The target is a pentapeptide repeat-containing protein from an unclassified Nostoc.

Target sequence: MDAEELLRRYAAGERDFTRVDLEGSNLSGSNLSGSNLSRAQLAWVNLGGADLTGADLTGNLMDNTLYCNTTLPDGAIIVEATYFD

Starting antibody Fv, numbered sequentially along each chain: VH: EVQLQESGPSLVKPSQTLSLTCSVTGDSITSKSWSWIRKFPGNKLEYMGYITRAGRSGYHPSLKSRISITRDTSKNQHYLQLSSVTTEDTATYYCANGRLDYWGEGTLVTVSA VL: DIVLTQSPATLSVTPGDSVSLSCRASQSVSIFLHWYQQKSHESPRLLIKYANKLESGIPSRFSGSGSGTDFTLSINSVETEDFGMYFCQQRNDMPLTFGGGTKLEIK

Predicted structure:
């Protein structure tokens, strides 16, 4: 599943995206709040400006995942550009 | 100090497979992602792909049919293979860490009949 | 792929001059634009990350600015060790792409 299809399904009301492979995708500025992204492949993803409030990110691979102005599941915001390790 | 060193043949014939090794010292290759980049004559840089800490590889779409990036954790090395080379693959090849903070010295590979 | 266009292709200056190098992206890369220096027979060296953050160990005469599509690397009072190639690189989208470079040379 690529980023475009993921966001189309989200807009249609889907929230269960367990184990999706999004490696290398650009999800910047996206609304993914409330999504179940547990065990997803998120390495090399751009999450700059993304809203992940209430999302489930447990079990994810996140090598070089890019954050900047990113809202985390607990509502905290990573403001400065950085990579998740 | 982390050091990266590319090695392999400097001359490869067309249609053969180019095989390069990146030897890493000062860090474990399972602690980071690692990248391969090449620089063509005329100073054009091309990002080739990466290998993650878990050993998954991702590739530039234009190379996907002929590239392989792998590793041997016991030797602390990662590898680039590029199949079916042509003279247009002549370049200096670099390995680097995943986010491209530090690079190896590079190795020139010439593809010539 | 995001195309990065650097200008000028060559910049000839006298040591002590202050200069600016341009990088323009074909679409927004936000702040995810980095600058590298490459001298003859050396590997690239990271100078500036995230448009304006100076990498550790890089002299303070280097600075970066811009966001979106237009970025600038500035060198205040060029020194003789600064001559060489300068490349911009974006991380907004995979695959990572580089600009075509600006050659900084002695006048």
């Amino acid at each position: 599943m690529d980023a475009e299809e993921l966001l189309r399904r989200y807009a249609a009301g889907e929230r269960d995206f367990t184990r999706v492979d999004l490696e290398g995708s650009n999800l910047s500025g996206s609304n993914l709040s409330g999504s179940n992204l547990s065990r997803a492949q998120l390495a090399w993803v751009n999450l700059g400006g993304a809203d992940l409030t209430g999302a489930d990110l447990t079990g994810n691979l996140m090598d070089n995942t890019l954050y900047c102005n990113t809202t985390l599941p607990d509502g905290a915001i990573i403001v400065e550009a950085t990579y998740f390790d | 100090e982390v050091q990266l060193q590319e090695s392999g043949p400097s001359l490869v014939k067309p249609s053969q497979t180019l095989s390069l090794t990146c030897s890493v010292t000062g860090d474990s290759i399972t602690s980071k992602s690692w990248s391969w980049i090449r620089k063509f004559p005329g100073n054009k840089l091309e990002y080739m792909g990466y290998i993650t800490r878990a050993g998954r590889s991702g590739y530039h779409p234009s190379l996907k049919s002929r590239i392989s990036i792998t590793r041997d954790t016991s030797k602390n090395q990662h590898y680039l293979q590029l199949s079916s080379v042509t003279t247009e693959d002549t370049a200096t090849y670099y390995c680097a860490n995943g986010r491209l903070d530090y690079w190896g010295e590079g190795t020139l590979v010439t593809v010539s009949a | 792929d995001i195309v990065l266009t650097q200008s000028p292709a060559t910049l000839s200056v006298t040591p002590g001059d202050s200069v600016s190098l341009s990088c323009r992206a074909s679409q927004s890369v936000s702040i995810f634009l980095h600058w590298y220096q490459q001298k003859s027979h050396e590997s690239p060296r990271l100078l500036i990350k995230y448009a304006n953050k100076l990498e550790s160990g890089i002299p303070s005469r280097f600075s970066g600015s811009g966001s979106g599509t237009d970025f600038t690397l500035s060198i205040n009072s060029v020194e003789t060790e600064d001559f060489g190639m300068y490349f911009c690189q974006q991380r907004n989208d995979m695959p990572l792409t580089f600009g075509g470079g600006t050659k900084l040379e002695i006048k």

All structures and binding outcomes here were computed, not measured.

## Mutant 1: heavy Tyr50Ile

Relative to the starting design, the first reference, heavy Tyr50Ile made the predicted interaction much weaker. In CDR-H2, the tyrosine had hydrogen-bonded to target Glu23 and rested against both it and Trp44. Isoleucine lacks the ring and the hydroxyl, and the mutant could not be placed reliably on the target.

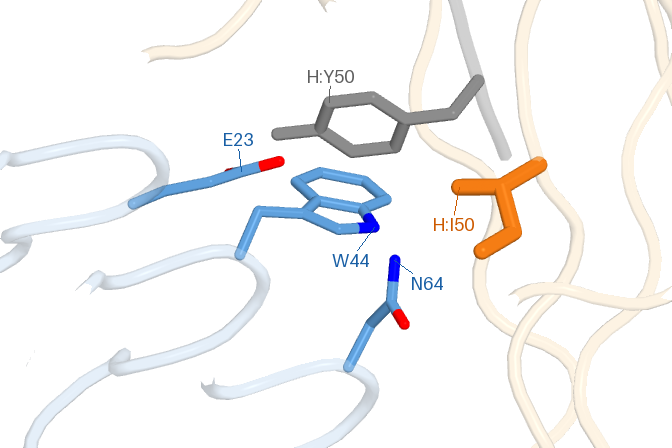
Heavy Tyr50Ile near target Glu23, Trp44 and Asn64, with the old side chain gray, the new one orange and target residues blue. These views use one predicted model apiece and draw its polar contacts as dashes; the text counts only contacts that most of the models share.

## Mutant 2: heavy Tyr50Lys

Heavy Tyr50Lys worsened predicted binding sharply. Lysine could in principle pair with target Glu23, but no dependable binding geometry emerged, suggesting that a positive charge could not replace the ring.

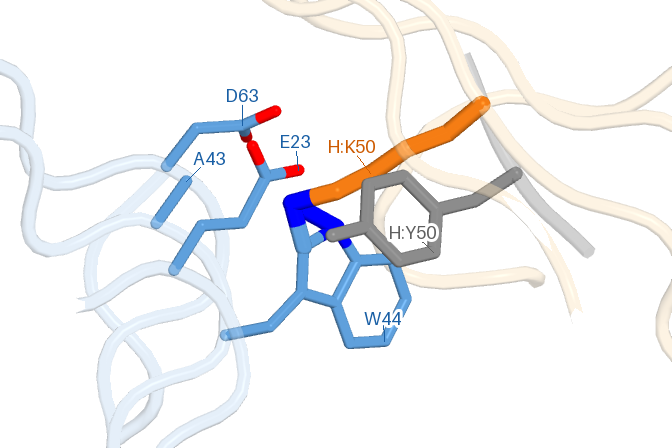
Heavy Tyr50Lys with target Glu23, Ala43, Trp44 and Asp63.

## Mutant 3: light Arg91Val

For modelled binding, light Arg91Val was beneficial, and it became the reference. The CDR-L3 arginine had hydrogen-bonded to the backbone of target Trp44 and Asn64 and lain against Trp44, Leu66 and Tyr83. Valine only grazed Leu66, and heavy Thr52 lost contact with target Asp63.

However, heavy Arg99, already against target Tyr83, now reached Trp44 and Asn64 and bonded to the Asn64 backbone. The smaller residue probably made room for it to take over a site where two arginines had competed.

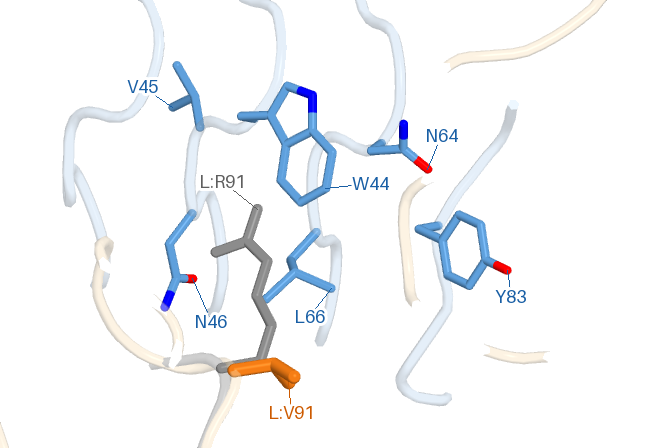
Light Arg91Val with target Trp44, Asn64, Leu66 and Tyr83.

## Mutant 4: heavy Tyr50Glu

Against the new reference, heavy Tyr50Glu made the computed interaction far weaker. The binding arrangement was uncertain. Besides removing the ring from target Trp44, the mutation would put an acid beside Glu23, where repulsion is plausible.

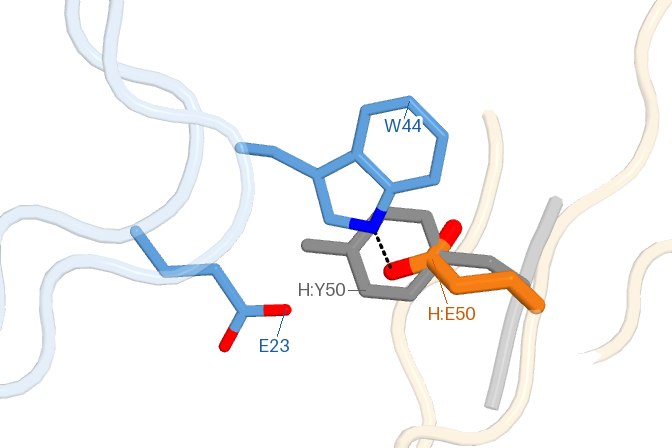
Heavy Tyr50Glu with target Glu23 and Trp44.

## Mutant 5: heavy Tyr50Ser

Heavy Tyr50Ser greatly reduced predicted binding. Serine still touched target Trp44, but its hydroxyl was apparently too close to the backbone to reach Glu23. Heavy Thr52 regained target Asp63, while heavy Ser33 lost its hydrogen bond to that residue and heavy Lys32 left target Asp85.

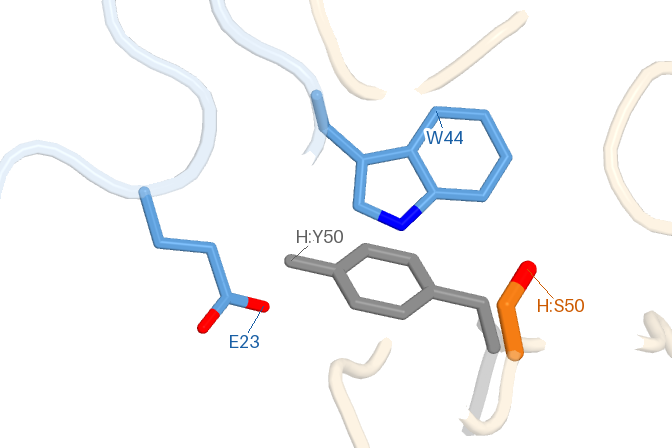
Heavy Tyr50Ser with target Glu23 and Trp44.

## Mutant 6: heavy Asn97Arg

In terms of expected binding, heavy Asn97Arg was detrimental. The CDR-H3 asparagine had only brushed target Tyr83 and Asp85. Arginine made no lasting contact, even with that acid nearby, and heavy Thr52 returned to target Asp63. These small changes did not explain the loss well.

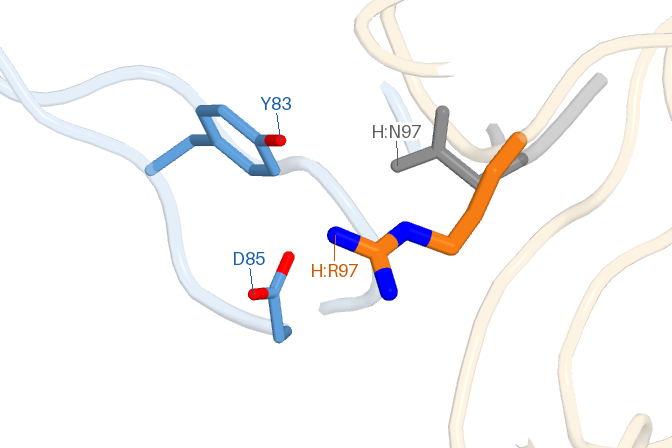
Heavy Asn97Arg with target Tyr83 and Asp85.

## Mutant 7: heavy Arg99Lys

Compared with the reference, heavy Arg99Lys weakened the predicted interaction. The CDR-H3 arginine had lain against target Trp44, Asn64, Leu66 and Tyr83 and bonded to the Asn64 backbone. Lysine kept only Tyr83. Heavy Gly98 gained a backbone hydrogen bond to target Asn64, but heavy Asp101 and Ser33 lost their bonds to target Tyr83 and Asp63, respectively. With charge preserved, the result pointed to arginine's broad, flat guanidinium group.

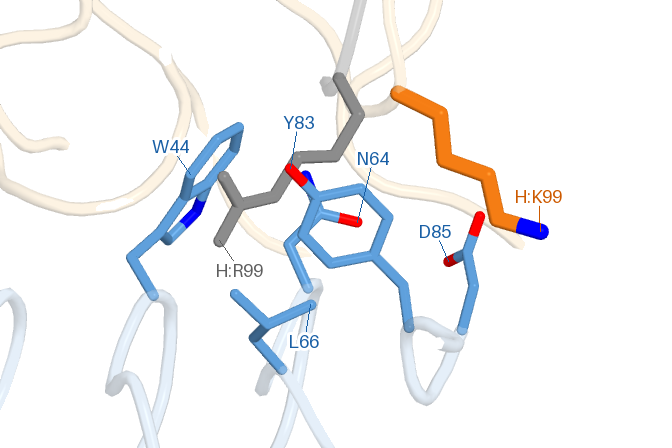
Heavy Arg99Lys with target Trp44, Asn64, Leu66 and Tyr83.

## Mutant 8: heavy Arg99Glu

Heavy Arg99Glu worsened modelled binding severely. Glutamate also retained only target Tyr83, and it brought a negative charge close to Asp85, probably adding repulsion to the lost packing. Among other changes, light Met94 left target Trp44 and heavy Asp101 lost its bond to target Tyr83.

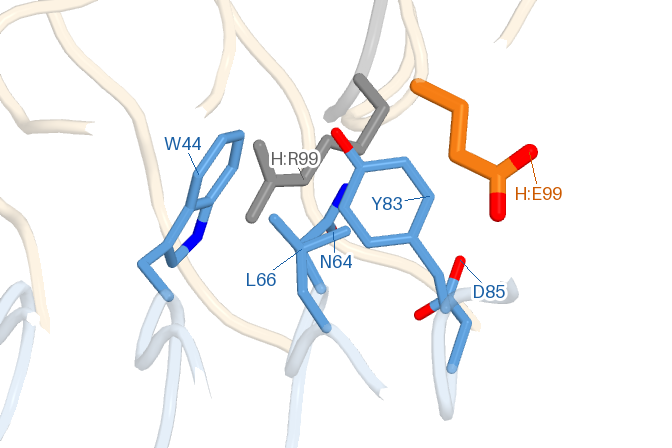
Heavy Arg99Glu with target Trp44, Asn64, Tyr83 and Asp85.

## Mutant 9: light Asn92Phe

For predicted binding, light Asn92Phe was favorable, and it was carried forward alongside light Val91. This CDR-L3 position kept its backbone hydrogen bonds to target Asn26 and Asn46, trading a side-chain bond to Asn46 for packing against Asn26. The ring's broad surface may have been worth more than a polar bond that water can also supply.

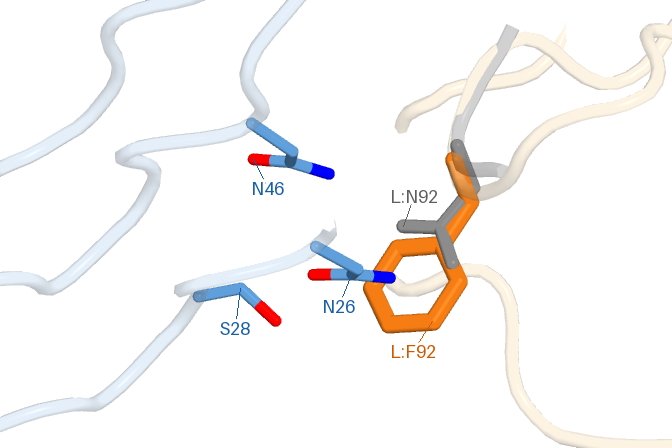
Light Asn92Phe with target Asn26, Ser28 and Asn46.

## Mutant 10: heavy Arg99Gln

Measured against the updated reference, heavy Arg99Gln made the predicted interaction weaker. Glutamine hydrogen-bonded to target Asn64 and touched Tyr83, but gave up Trp44 and Leu66. It seemed to supply some of arginine's polar chemistry without the reach.

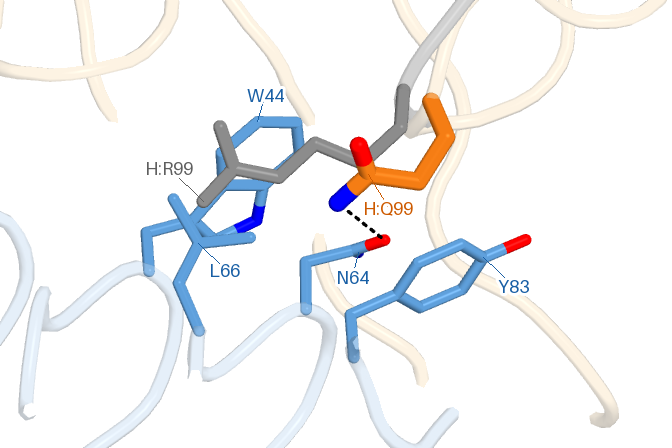
Heavy Arg99Gln with target Trp44, Asn64, Leu66 and Tyr83.

## Mutant 11: light Asp93Asn

Light Asp93Asn left computed binding about the same, and the reference kept its aspartate. Both residues hydrogen-bonded to target Asn26 from CDR-L3, and asparagine added some packing there. The negative charge therefore appeared dispensable.

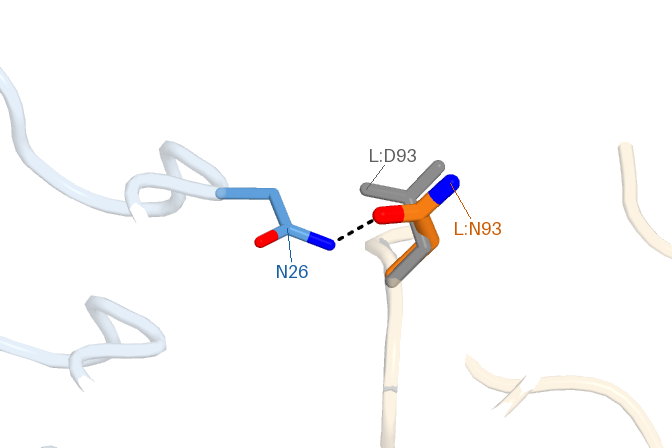
Light Asp93Asn with target Asn26.

## Mutant 12: heavy Asn97Lys

As far as predicted binding went, heavy Asn97Lys was unfavorable. Lysine lost the faint contact with target Tyr83 and only skimmed Asp85. Heavy Arg53 gained contacts with target Asp85, while heavy Arg99 bonded to the target Trp44 backbone but lost packing against Asn64. Like arginine at position 97, lysine formed no salt bridge, and a long cation may simply fit this loop poorly.

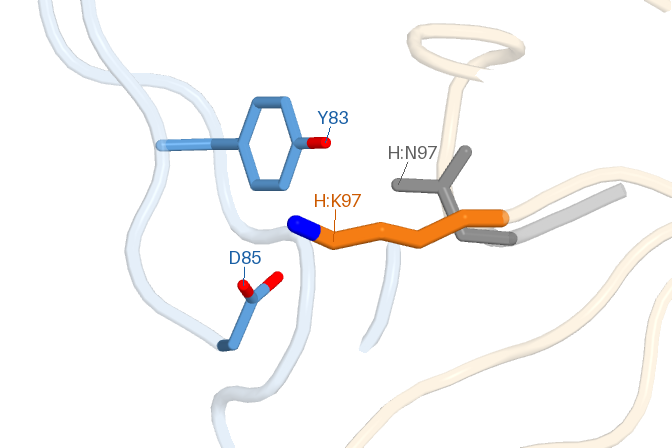
Heavy Asn97Lys with target Tyr83 and Asp85.

## Mutant 13: light Ile31Pro

Relative to the reference, light Ile31Pro strengthened the modelled interaction, and it joined the mutations already kept. Both residues sat against target Cys68 from CDR-L1, and the only added contact was light Asp93 against target Asn26. Proline may have steadied the loop in a useful shape, though the contacts did not establish this.

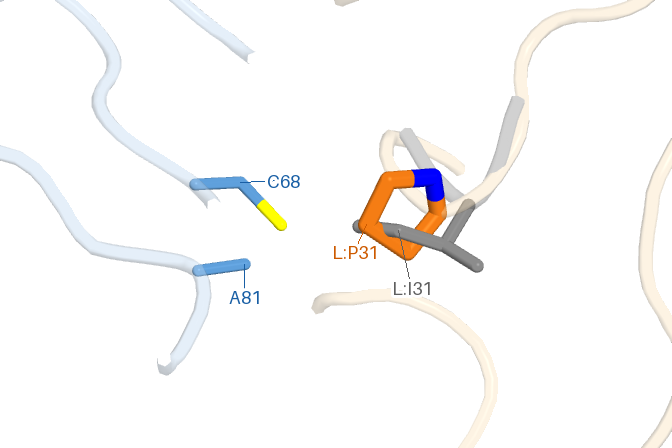
Light Ile31Pro with target Cys68 and Ala81.

## Mutant 14: heavy Ser35Lys

Heavy Ser35Lys lowered predicted binding substantially. The CDR-H1 serine had been at the fringe of target Trp44. Lysine pressed against that ring, but heavy Ser33 lost its hydrogen bond to it and heavy Arg99 lost its packing there. Light Phe32 and Tyr50 gained contacts with target Asn46 and Tyr83, respectively, without making up the difference. The long, charged side chain probably crowded out better partners.

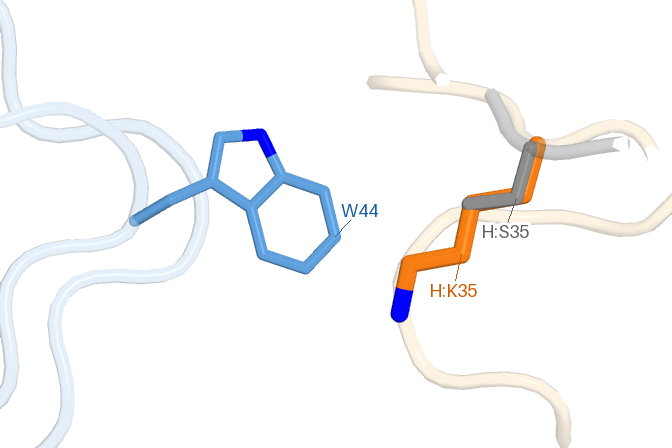
Heavy Ser35Lys with target Trp44.

## Mutant 15: light Phe32Tyr

For computed binding, light Phe32Tyr was highly detrimental. The CDR-L1 phenylalanine had covered target Gly48, Leu66 and Cys68. Tyrosine kept Leu66 but left the other two, instead touching and hydrogen-bonding to Asn46. Light Asp93 also lost its hold on target Asn26. Satisfying the added hydroxyl seemed to draw the ring off a largely nonpolar patch.

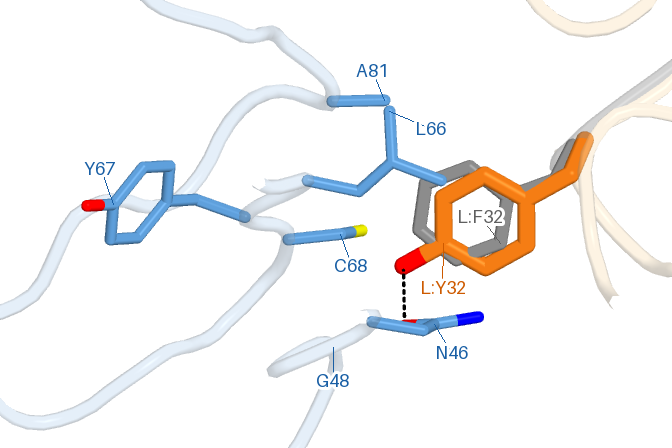
Light Phe32Tyr with target Asn46, Gly48, Leu66 and Cys68.

## Mutant 16: heavy Tyr50Phe

Compared with the reference, heavy Tyr50Phe made the expected interaction weaker. The ring stayed against target Glu23 and Trp44, but the hydrogen bond to Glu23 disappeared with the hydroxyl. The loss was milder than for the nonaromatic replacements, although those were made on earlier references, suggesting that both ring and hydroxyl contributed.

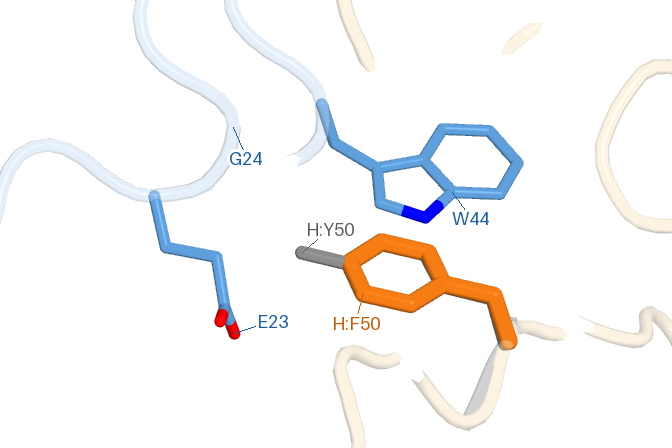
Heavy Tyr50Phe with target Glu23, Gly24 and Trp44.

## Mutant 17: heavy Arg99Ser

Heavy Arg99Ser worsened predicted binding considerably. Serine touched and hydrogen-bonded to target Tyr83, but was evidently too short for Trp44, Asn64 and Leu66. Heavy Ser33 also lost its bonds to target Trp44 and Asp63, so the disruption extended into CDR-H1.

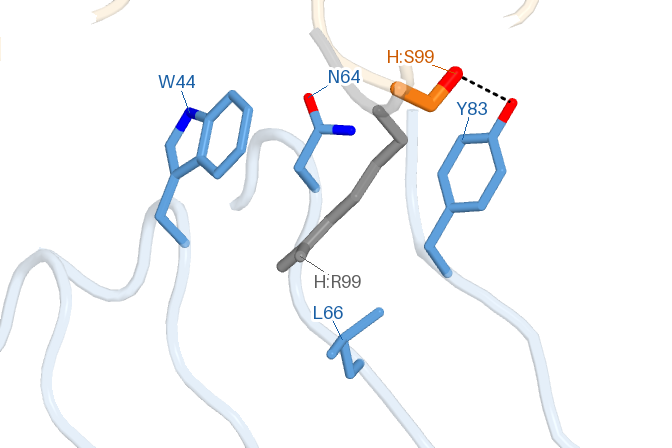
Heavy Arg99Ser with target Trp44, Asn64, Leu66 and Tyr83.

## The final design

The best design was mutant 13, combining light Arg91Val, Asn92Phe and Ile31Pro with an unchanged heavy chain. It was predicted to bind far better than the start, through a confidently modelled interface.

Final sequence: VH: EVQLQESGPSLVKPSQTLSLTCSVTGDSITSKSWSWIRKFPGNKLEYMGYITRAGRSGYHPSLKSRISITRDTSKNQHYLQLSSVTTEDTATYYCANGRLDYWGEGTLVTVSA VL: DIVLTQSPATLSVTPGDSVSLSCRASQSVSPFLHWYQQKSHESPRLLIKYANKLESGIPSRFSGSGSGTDFTLSINSVETEDFGMYFCQQVFDMPLTFGGGTKLEIK

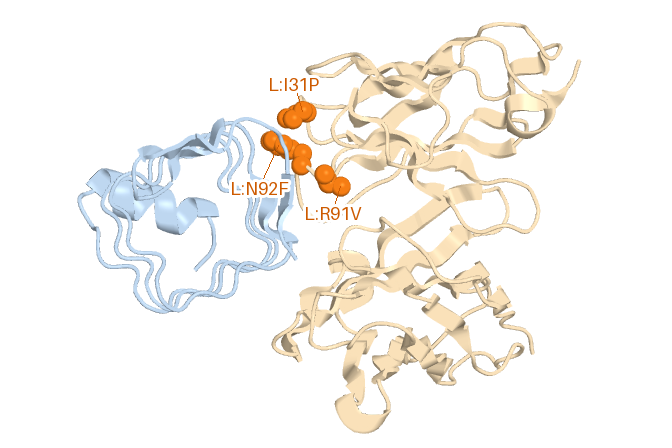
The final complex, with the target pale blue, the binder pale orange and side chains that differ from the start as orange spheres.

## What the target wants

The predictions favored a binder built around target Trp44 and the neighboring Asn64, Leu66 and Tyr83. Arginine at heavy 99 spanned all four, apparently given room by a small valine at light 91. Tyrosine at heavy 50 supplied both a ring for target Trp44 and a hydroxyl for Glu23. Every replacement tried at heavy 50 or 99 lowered predicted binding.

On the light chain, the models preferred phenylalanine at 32 over target Gly48, Leu66 and Cys68, with proline beside it at 31. They also favored phenylalanine at 92, whose backbone bonded to target Asn26 and Asn46, while 93 accepted either aspartate or asparagine. Heavy Arg53 formed a salt bridge with target Asp63, and heavy Arg56 with target Asp21 and Glu23, but neither was mutated, so their contribution remained untested.

The predictions argued against acids at heavy 50 or 99, long cations at heavy 35 or 97, and a hydroxyl on the ring at light 32. Throughout, they favored a new contact only when it did not come at the expense of the packing around target Trp44 and the Gly48, Leu66 and Cys68 patch.